# Fitting a helical minibinder to a YbaB/EbfC protein

How can a small protein cover a surface that mixes oily side chains with charged ones? Nonpolar groups gain from being buried, but charges lose their surrounding water and need partners in return. This site on a YbaB/EbfC family nucleoid-associated protein from *Cumulibacter* has both kinds.

Target sequence: MSTDDDHRGPPDDVQLQSMRSFAESLRGQFETLVSEGPRLAREAREVSVTERSSDGLVKVTVDPRGAILALDLDPRIYRRPDARALGESILDTIRRASEAAQERVLDIFEPVVPRDQMRVQLQGSPEDVLEDVQDRLNRREGM

Starting binder: SIEAKIIVLMFNADPDDNGEVAKAILDAVKKYSKKGEVSDEELELLFKLVLDYAEDNEELKEEIRKTKKELL

Predicted starting complex, target first:
């Protein structure tokens, strides 16, 4: 389609990396993995997301995998106690934090792996991912 | 793809356990090389990456170098 210079636009890091990978080389993702992969993985492991409930009574911080690092509750929760509403607020806050953390990780890895492919890899547990890879490798190695 | 599997291995690793990352990537490299899905140029780059992860473990580095000699 384009002849030259398809990627001269300003920094939209996700869009620029996608276009470069598409336009320049069939092996560009591989070179990016080797040159930048360790740095990107370190950056992704350092992701931390904090979300708050709409009323400010609940604050949740998660790591890049969505594991809970902190849960803070404002003492005003005792002013009008409502265990069901509090529980629902906590779960909603956790969900939003986990989703935001995943989006940041996808953004970081985009230069190496397209978001859709990476989302699939991240949604499985590490144990499930390793088992699936091992099953596929065992089946093909039997050749 | 091998790229996605390797970056997930690096992402899931404890930053203080780079030796386990190196071992996991080495195992993946051996398996994908047997399938003929990795060129010699790509293998050279992957072995550099694996050795970087193993920098504090000379016994592991020897294993990596032996594997490289066998595959290349």
């Amino acid at each position: 389609m384009s002849t030259d210079d398809d990627h001269r636009g300003p920094p939209d890091d996700v869009q620029l990396q996608s276009m470069r990978s598409f336009a320049e080389s069939l092996r560009g993702q591989f070179e990016t993995l080797v040159s930048e992969g360790p740095r990107l993985a370190r950056e992704a492991r350092e992701v931390s997301v904090t979300e708050r409930s709409s009323d400010g009574l609940v604050k949740v911080t998660v790591d890049p995998r969505g594991a809970i690092l902190a849960l803070d509750l404002d003492p005003r929760i005792y002013r009008r106690p409502d265990a069901r509403a509090l529980g629902e607020s906590i779960l909603d806050t956790i969900r939003r934090a986990s989703e935001a953390a995943q989006e940041r990780v996808l953004d970081i890895f985009e230069p190496v792996v397209p978001r859709d492919q990476m989302r699939v890899q991240l949604q499985g547990s590490p144990e499930d991912v390793l088992e699936d890879v091992q099953d596929r490798l065992n089946r093909r190695e039997g050749m | 793809s091998i790229e996605a599997k390797i970056i997930v291995l690096m992402f899931n690793a404890d930053p203080d356990d780079n030796g386990e990352v190196a071992k996991a990537i080495l195992d993946a490299v051996k398996k994908y090389s047997k399938k003929g899905e990795v060129s010699d140029e790509e293998l050279e780059l992957l072995f550099k990456l694996v050795l970087d992860y193993a920098e504090d473990n000379e016994e592991l580095k020897e294993e990596i170098r032996k594997t490289k000699k066998e595959l290349l």

The binder has 72 residues and three helices. Every structure and every effect on binding described here is computed rather than measured. Each variant makes one or more swaps in the best design so far, and the swaps carry forward only if it improves on that design. Residues belong to the binder unless identified as the target's.

## The contact faces of helices 1 and 3

What does F11S/A13M/L49H do to the starting design? It is predicted to be very harmful. F11, on helix 1, normally nestles among target A44, R45, P64, R65, V105, F109 and L122. Loop residue A13 grazes target R45, and L49 on helix 3 rests on target P38. The variant has no reliable bound arrangement. Small, polar serine probably cannot replace the aromatic ring, though the other swaps may contribute.

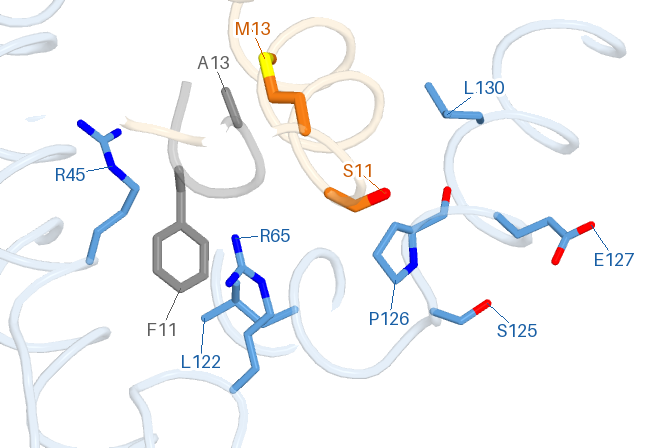
F11S and A13M are overlaid on the earlier pose near target R45, R65 and L122, with old side chains gray, new ones orange and target residues blue. Throughout, dashed lines are the polar contacts of just the one model drawn; the discussion ignores those that don't recur across predictions.

How does N12F/L45Y/L46M fare? This variant is expected to reduce affinity sharply. N12 ends helix 1 with a hydrogen bond to target R65, which a phenylalanine side chain cannot supply. On helix 3, both leucines touch target F30, and L45 also reaches target V34. The new contacts are too uncertain to separate a lost hydrogen bond from disturbed packing.

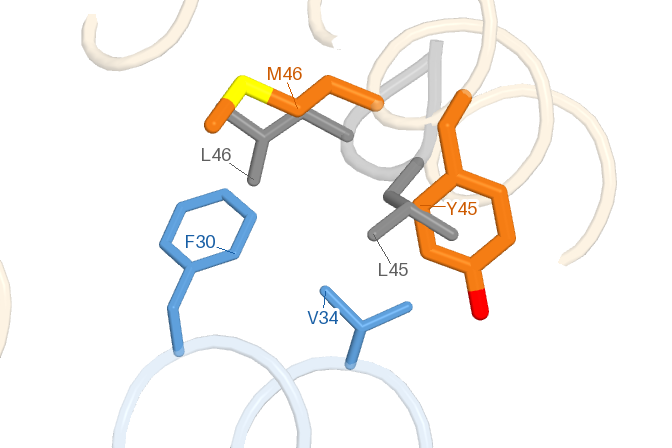
L45Y and L46M are laid onto the earlier pose beside target F30 and V34.

What follows from E3W/A4L/E42R? A large loss of affinity is expected. On helix 1, E3 lies against target F30 and L33, and A4 against target V113 and Q121, while E42 meets target F30 from helix 3. Every replacement is bigger, and one reverses a charge. Crowding is plausible, but the variant cannot be placed well enough to tell.

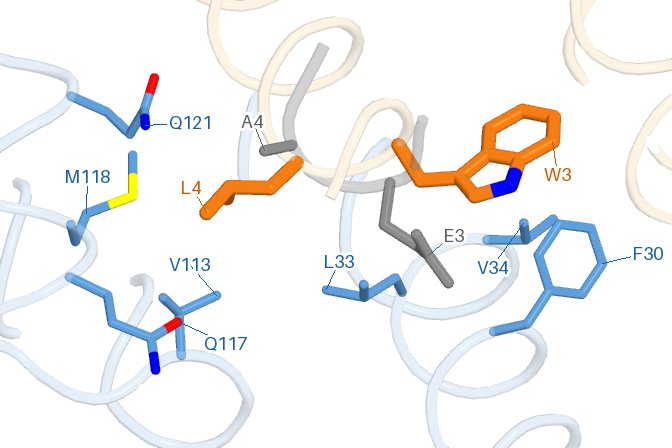
E3W and A4L appear with target F30, L33, V113 and Q121.

What if helix 1 takes I6V/I7D/L9F? The combination is predicted to be severely harmful. Beforehand, I6 touches target L33, I7 sits among target L33, G37, F109 and M118, and L9 has no lasting contact. No dependable complex emerges afterwards. Burying a charged aspartate among nonpolar residues is the likeliest cost, although that swap is not tested alone.

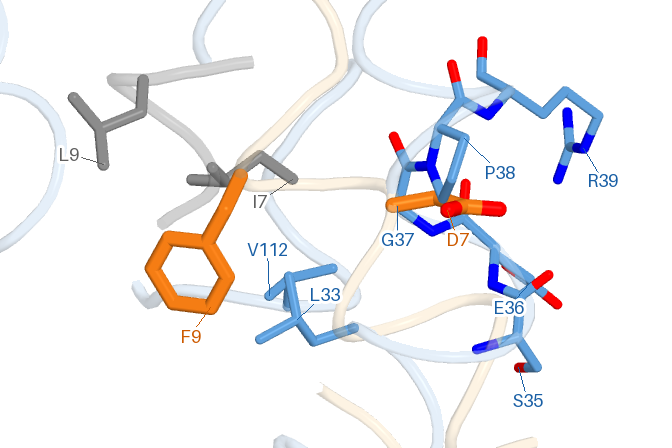
I7D and L9F are superimposed on the earlier pose near target L33, G37 and V112.

What does E42L do by itself? It is expected to reduce affinity greatly. E42 lies against target F30, and leucine might seem a natural neighbor for that ring, yet the binder's placement becomes uncertain. The contact does not explain this. Glutamate's charge may matter, or it may help stabilize the start of helix 3.

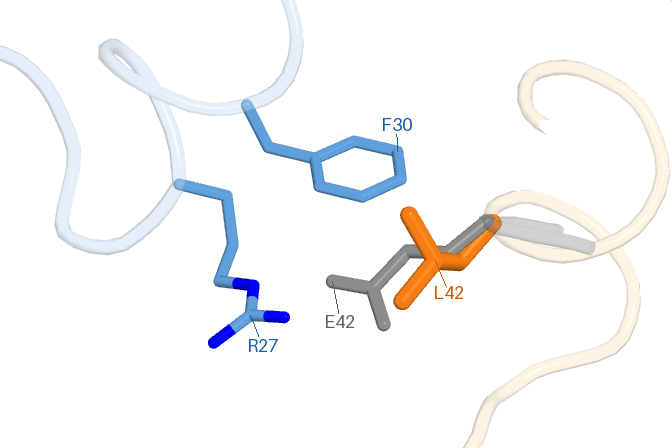
E42L is shown on the earlier pose with target R27 and F30.

How does the design respond to M10P/K31A/K35S? The swaps are predicted to be highly harmful. M10 covers target G37 and P38, and its backbone hydrogen-bonds to target R45, whereas neither helix 2 lysine holds a steady contact at this stage. The variant yields no trustworthy pose. Proline lacks the amide hydrogen that a helix uses, so distortion of helix 1 is a reasonable suspicion.

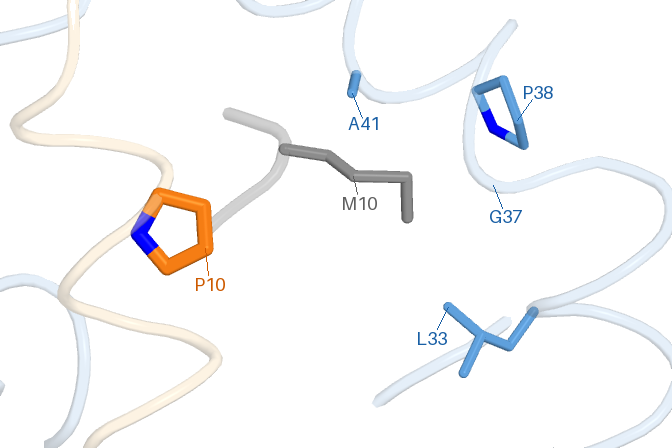
M10P is overlaid on the earlier pose beside target L33, G37, P38 and A41.

Does L9M change anything? It is predicted to be harmful. Neither leucine nor methionine at this helix 1 position touches the target consistently, so the contacts offer no explanation. Leucine may support the binder's own fold better.

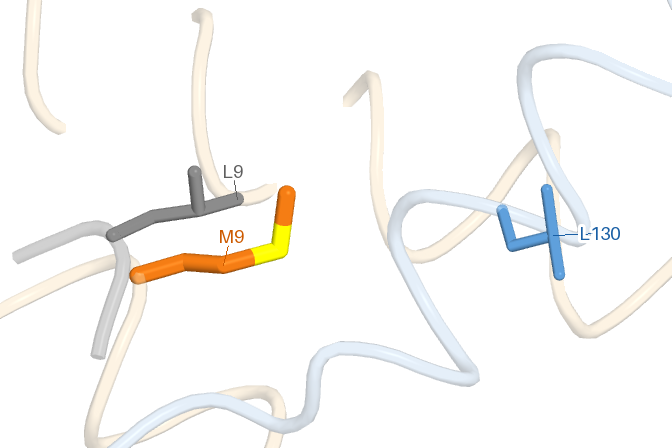
L9M is drawn with target L130.

## Around target F30 and the neighboring nonpolar surface

What comes of I7V/Y32F/L45I? The variant is expected to reduce affinity. The shorter V7 keeps target F109 and M118 and picks up target V113, but gives up target L33 and G37. I45 retains target F30 without target V34, and position 32 on helix 2 still makes no steady contact. A4 also leaves target V113, and L49 leaves target P38. Together, these conservative swaps seem to loosen the fit.

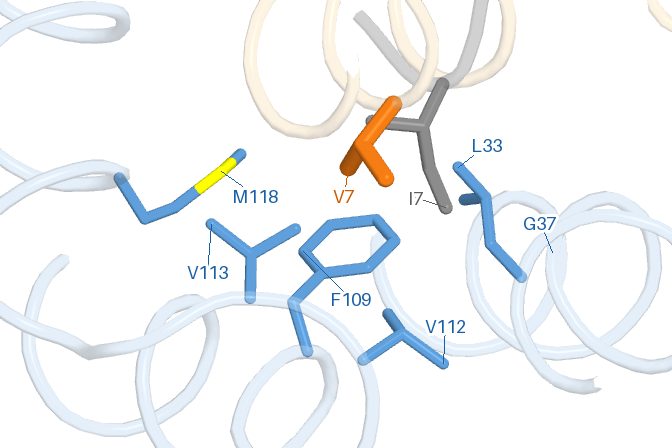
I7V is shown among target L33, G37, F109, V113 and M118.

What is the effect of E3L? It is expected to enhance affinity greatly. Leucine keeps glutamate's contacts with target F30 and L33 and adds target Q29. Elsewhere, I7 gains target V113, while V8 parts from target M118 and M10 from target P38. Leucine probably covers this oily patch without the cost of drawing a charge out of water. E3L carries forward in the best design so far.

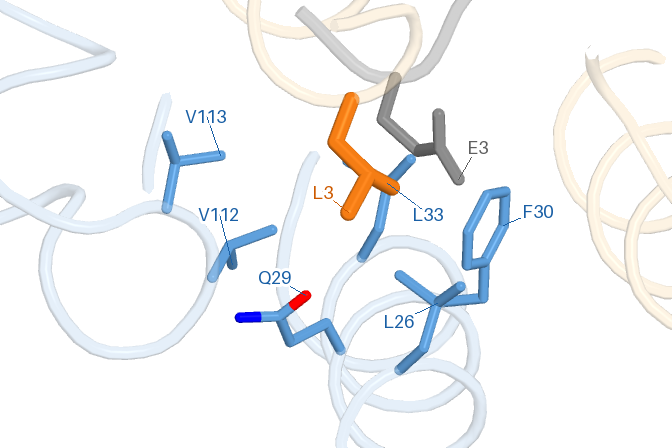
E3L appears beside target Q29, F30 and L33.

With L3 in place, how does L45F fare? It is predicted to be very harmful. L45 now rests against target F30 and E31, but with phenylalanine there is no convincing bound arrangement. Aromatic rings can pair well, yet this space may be too tight for one, which would also fit the earlier variant containing L45Y.

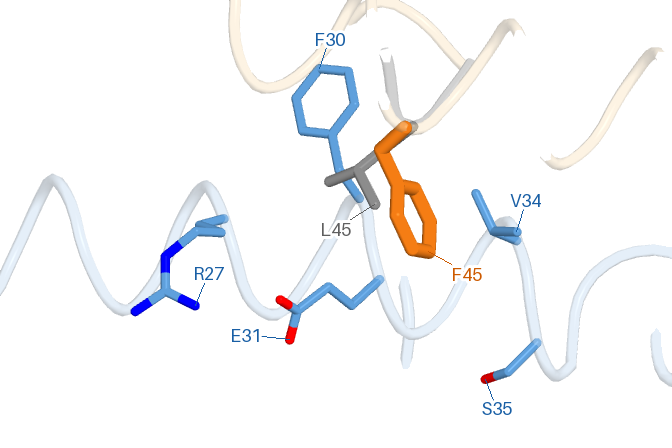
L45F is laid onto the earlier pose near target F30, E31 and V34.

What happens with L3I/F11M/E42V? Affinity is expected to fall steeply. I3 trades target L33 for target V113, V42 still touches target F30, and A4 gains target M118. M11 keeps target A44, V105, F109 and L122, but loses target R45, P64 and R65, including the backbone hydrogen bond. Methionine may fill only part of the ring's pocket, though the other swaps could share the blame.

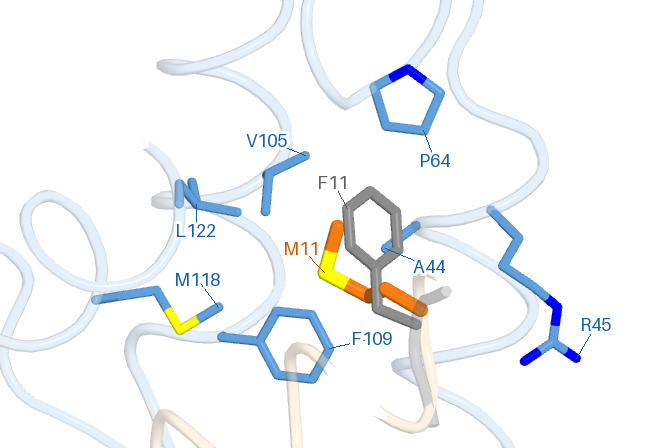
F11M is surrounded by target A44, R45, P64, V105, F109 and L122.

Does M10I make a difference? This single swap is predicted to be strongly harmful. The backbone hydrogen bond to target R45 survives, but packing moves from target G37 to target A41. V8 regains target M118, while I7 loses target V113 and L45 loses target E31. Isoleucine branches next to the backbone and may fit the shallow surface over a glycine less well than flexible methionine.

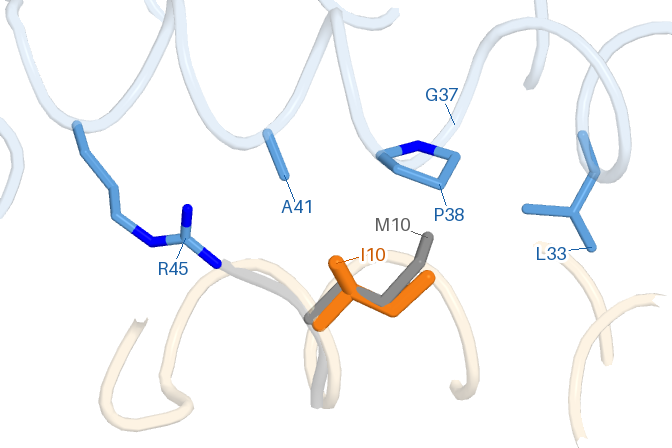
M10I is drawn with target G37, P38, A41 and R45.

How about S1L/A4E/K31R? These swaps are expected to reduce affinity substantially. In the best design so far, the terminal S1 hydrogen-bonds to target Q117, A4 tucks against target V113 and Q121, and K31 forms a salt bridge with target E131. The variant's contacts cannot be read reliably. Losing serine's hydroxyl, or putting a larger, charged residue in alanine's place, could each be costly.

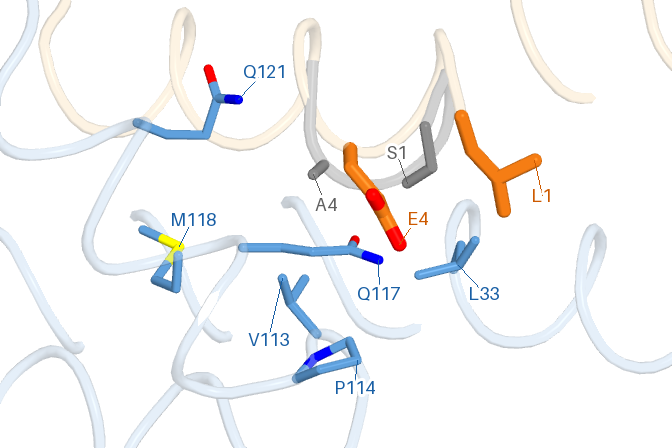
S1L and A4E appear near target V113, Q117 and Q121.

What does I7M/A13G/D52Y bring? The set is predicted to be helpful. M7 keeps target L33, F109, V112 and M118 but releases target V113, and G13, like alanine, only brushes target R45. On helix 3, Y52 reaches target P38, where aspartate had no steady contact. K5 also gains target Q121, and V8 regains target M118. An aromatic ring against proline is an attractive explanation, but no swap is isolated. All three join E3L in the best design so far.

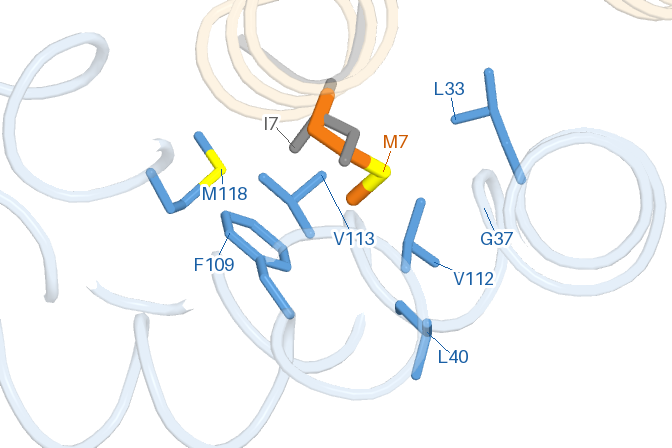
I7M is shown among target L33, F109, V112, V113 and M118.

What if that position changes again, with M7L? The swap is predicted to be harmless, with no clear gain. Leucine holds methionine's contacts and adds target V113, while V8 loses target M118. This pocket appears to accept either nonpolar shape, and M7 stays.

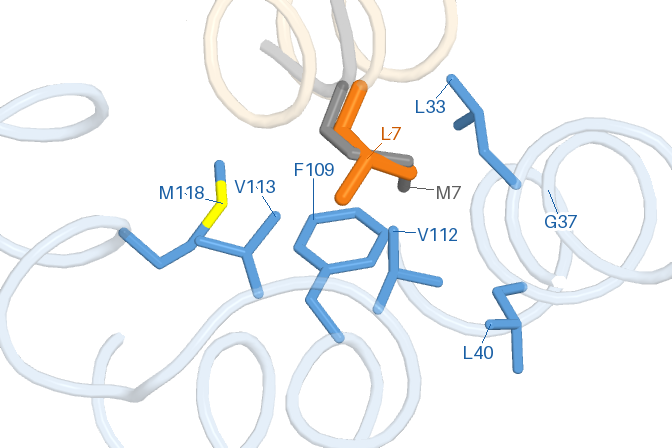
M7L sits beside target L33, F109, V112, V113 and M118.

## The margins along helices 2 and 3

How does L43K affect the design? Affinity is expected to stay about the same. Neither residue at this helix 3 position engages the target steadily, so lysine's charge can probably remain in water. The salt bridge between K31 and target D135 disappears without evident cost. L43 is retained.

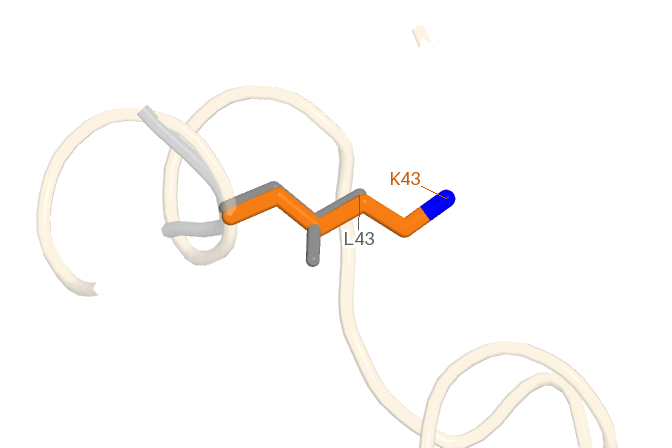
L43K is shown with no target residue close enough to draw.

What results from D27N on helix 2? It is predicted to be harmless, leaving affinity about level. D27 forms a salt bridge with target R139, whereas neutral asparagine keeps no regular contact. The ion pair may contribute little because water competes for both charges. The swap is not carried forward.

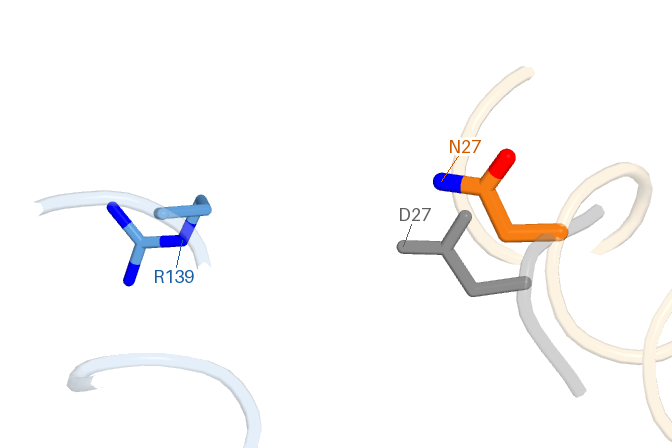
D27N is drawn with target R139.

## The whole interface

The best design overall carries E3L/I7M/A13G/D52Y. Its complex is modelled with confidence, and the swaps together are expected to enhance affinity greatly over the start.

Final binder: SILAKIMVLMFNGDPDDNGEVAKAILDAVKKYSKKGEVSDEELELLFKLVLYYAEDNEELKEEIRKTKKELL

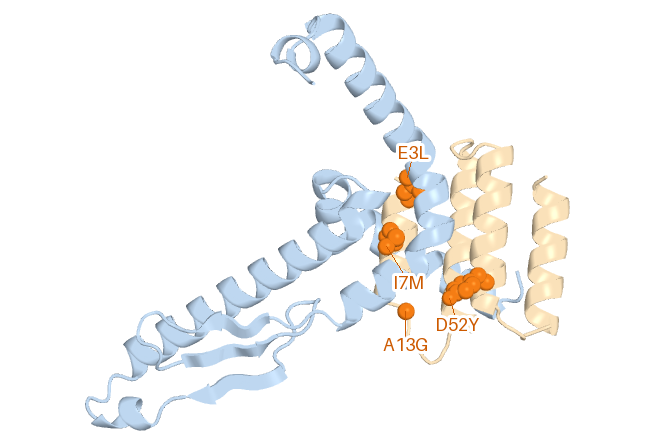
The final complex shows the target in pale blue and the binder in pale orange, with side chains changed from the start as orange spheres.

The predictions favor a nonpolar face on helix 1. Leucine at position 3, against target F30 and L33, is the best-supported gain. Position 7 takes methionine or leucine near target F109 and M118, and position 10 favors methionine over target G37. Phenylalanine at 11 appears to suit the pocket between target A44, P64 and L122, although it was only changed alongside other residues. The same caution applies to keeping A4 small and preserving the hydrogen bonds of S1 and N12.

On helix 3, the predictions favor E42 and L45 beside target F30 and, less certainly, L49 and Y52 around target P38. Leucine is also preferred at position 9 of helix 1, despite its lack of steady contact, while position 43 and the helix 2 salt bridges look more forgiving.

The predictions argue against isoleucine at 10, leucine at 42 and an aromatic ring at 45. Combined swaps also warn against acidic residues at 4 or 7, proline within helix 1 and a smaller side chain at 11. Added hydrophobicity is favored only where its shape suits the target's surface.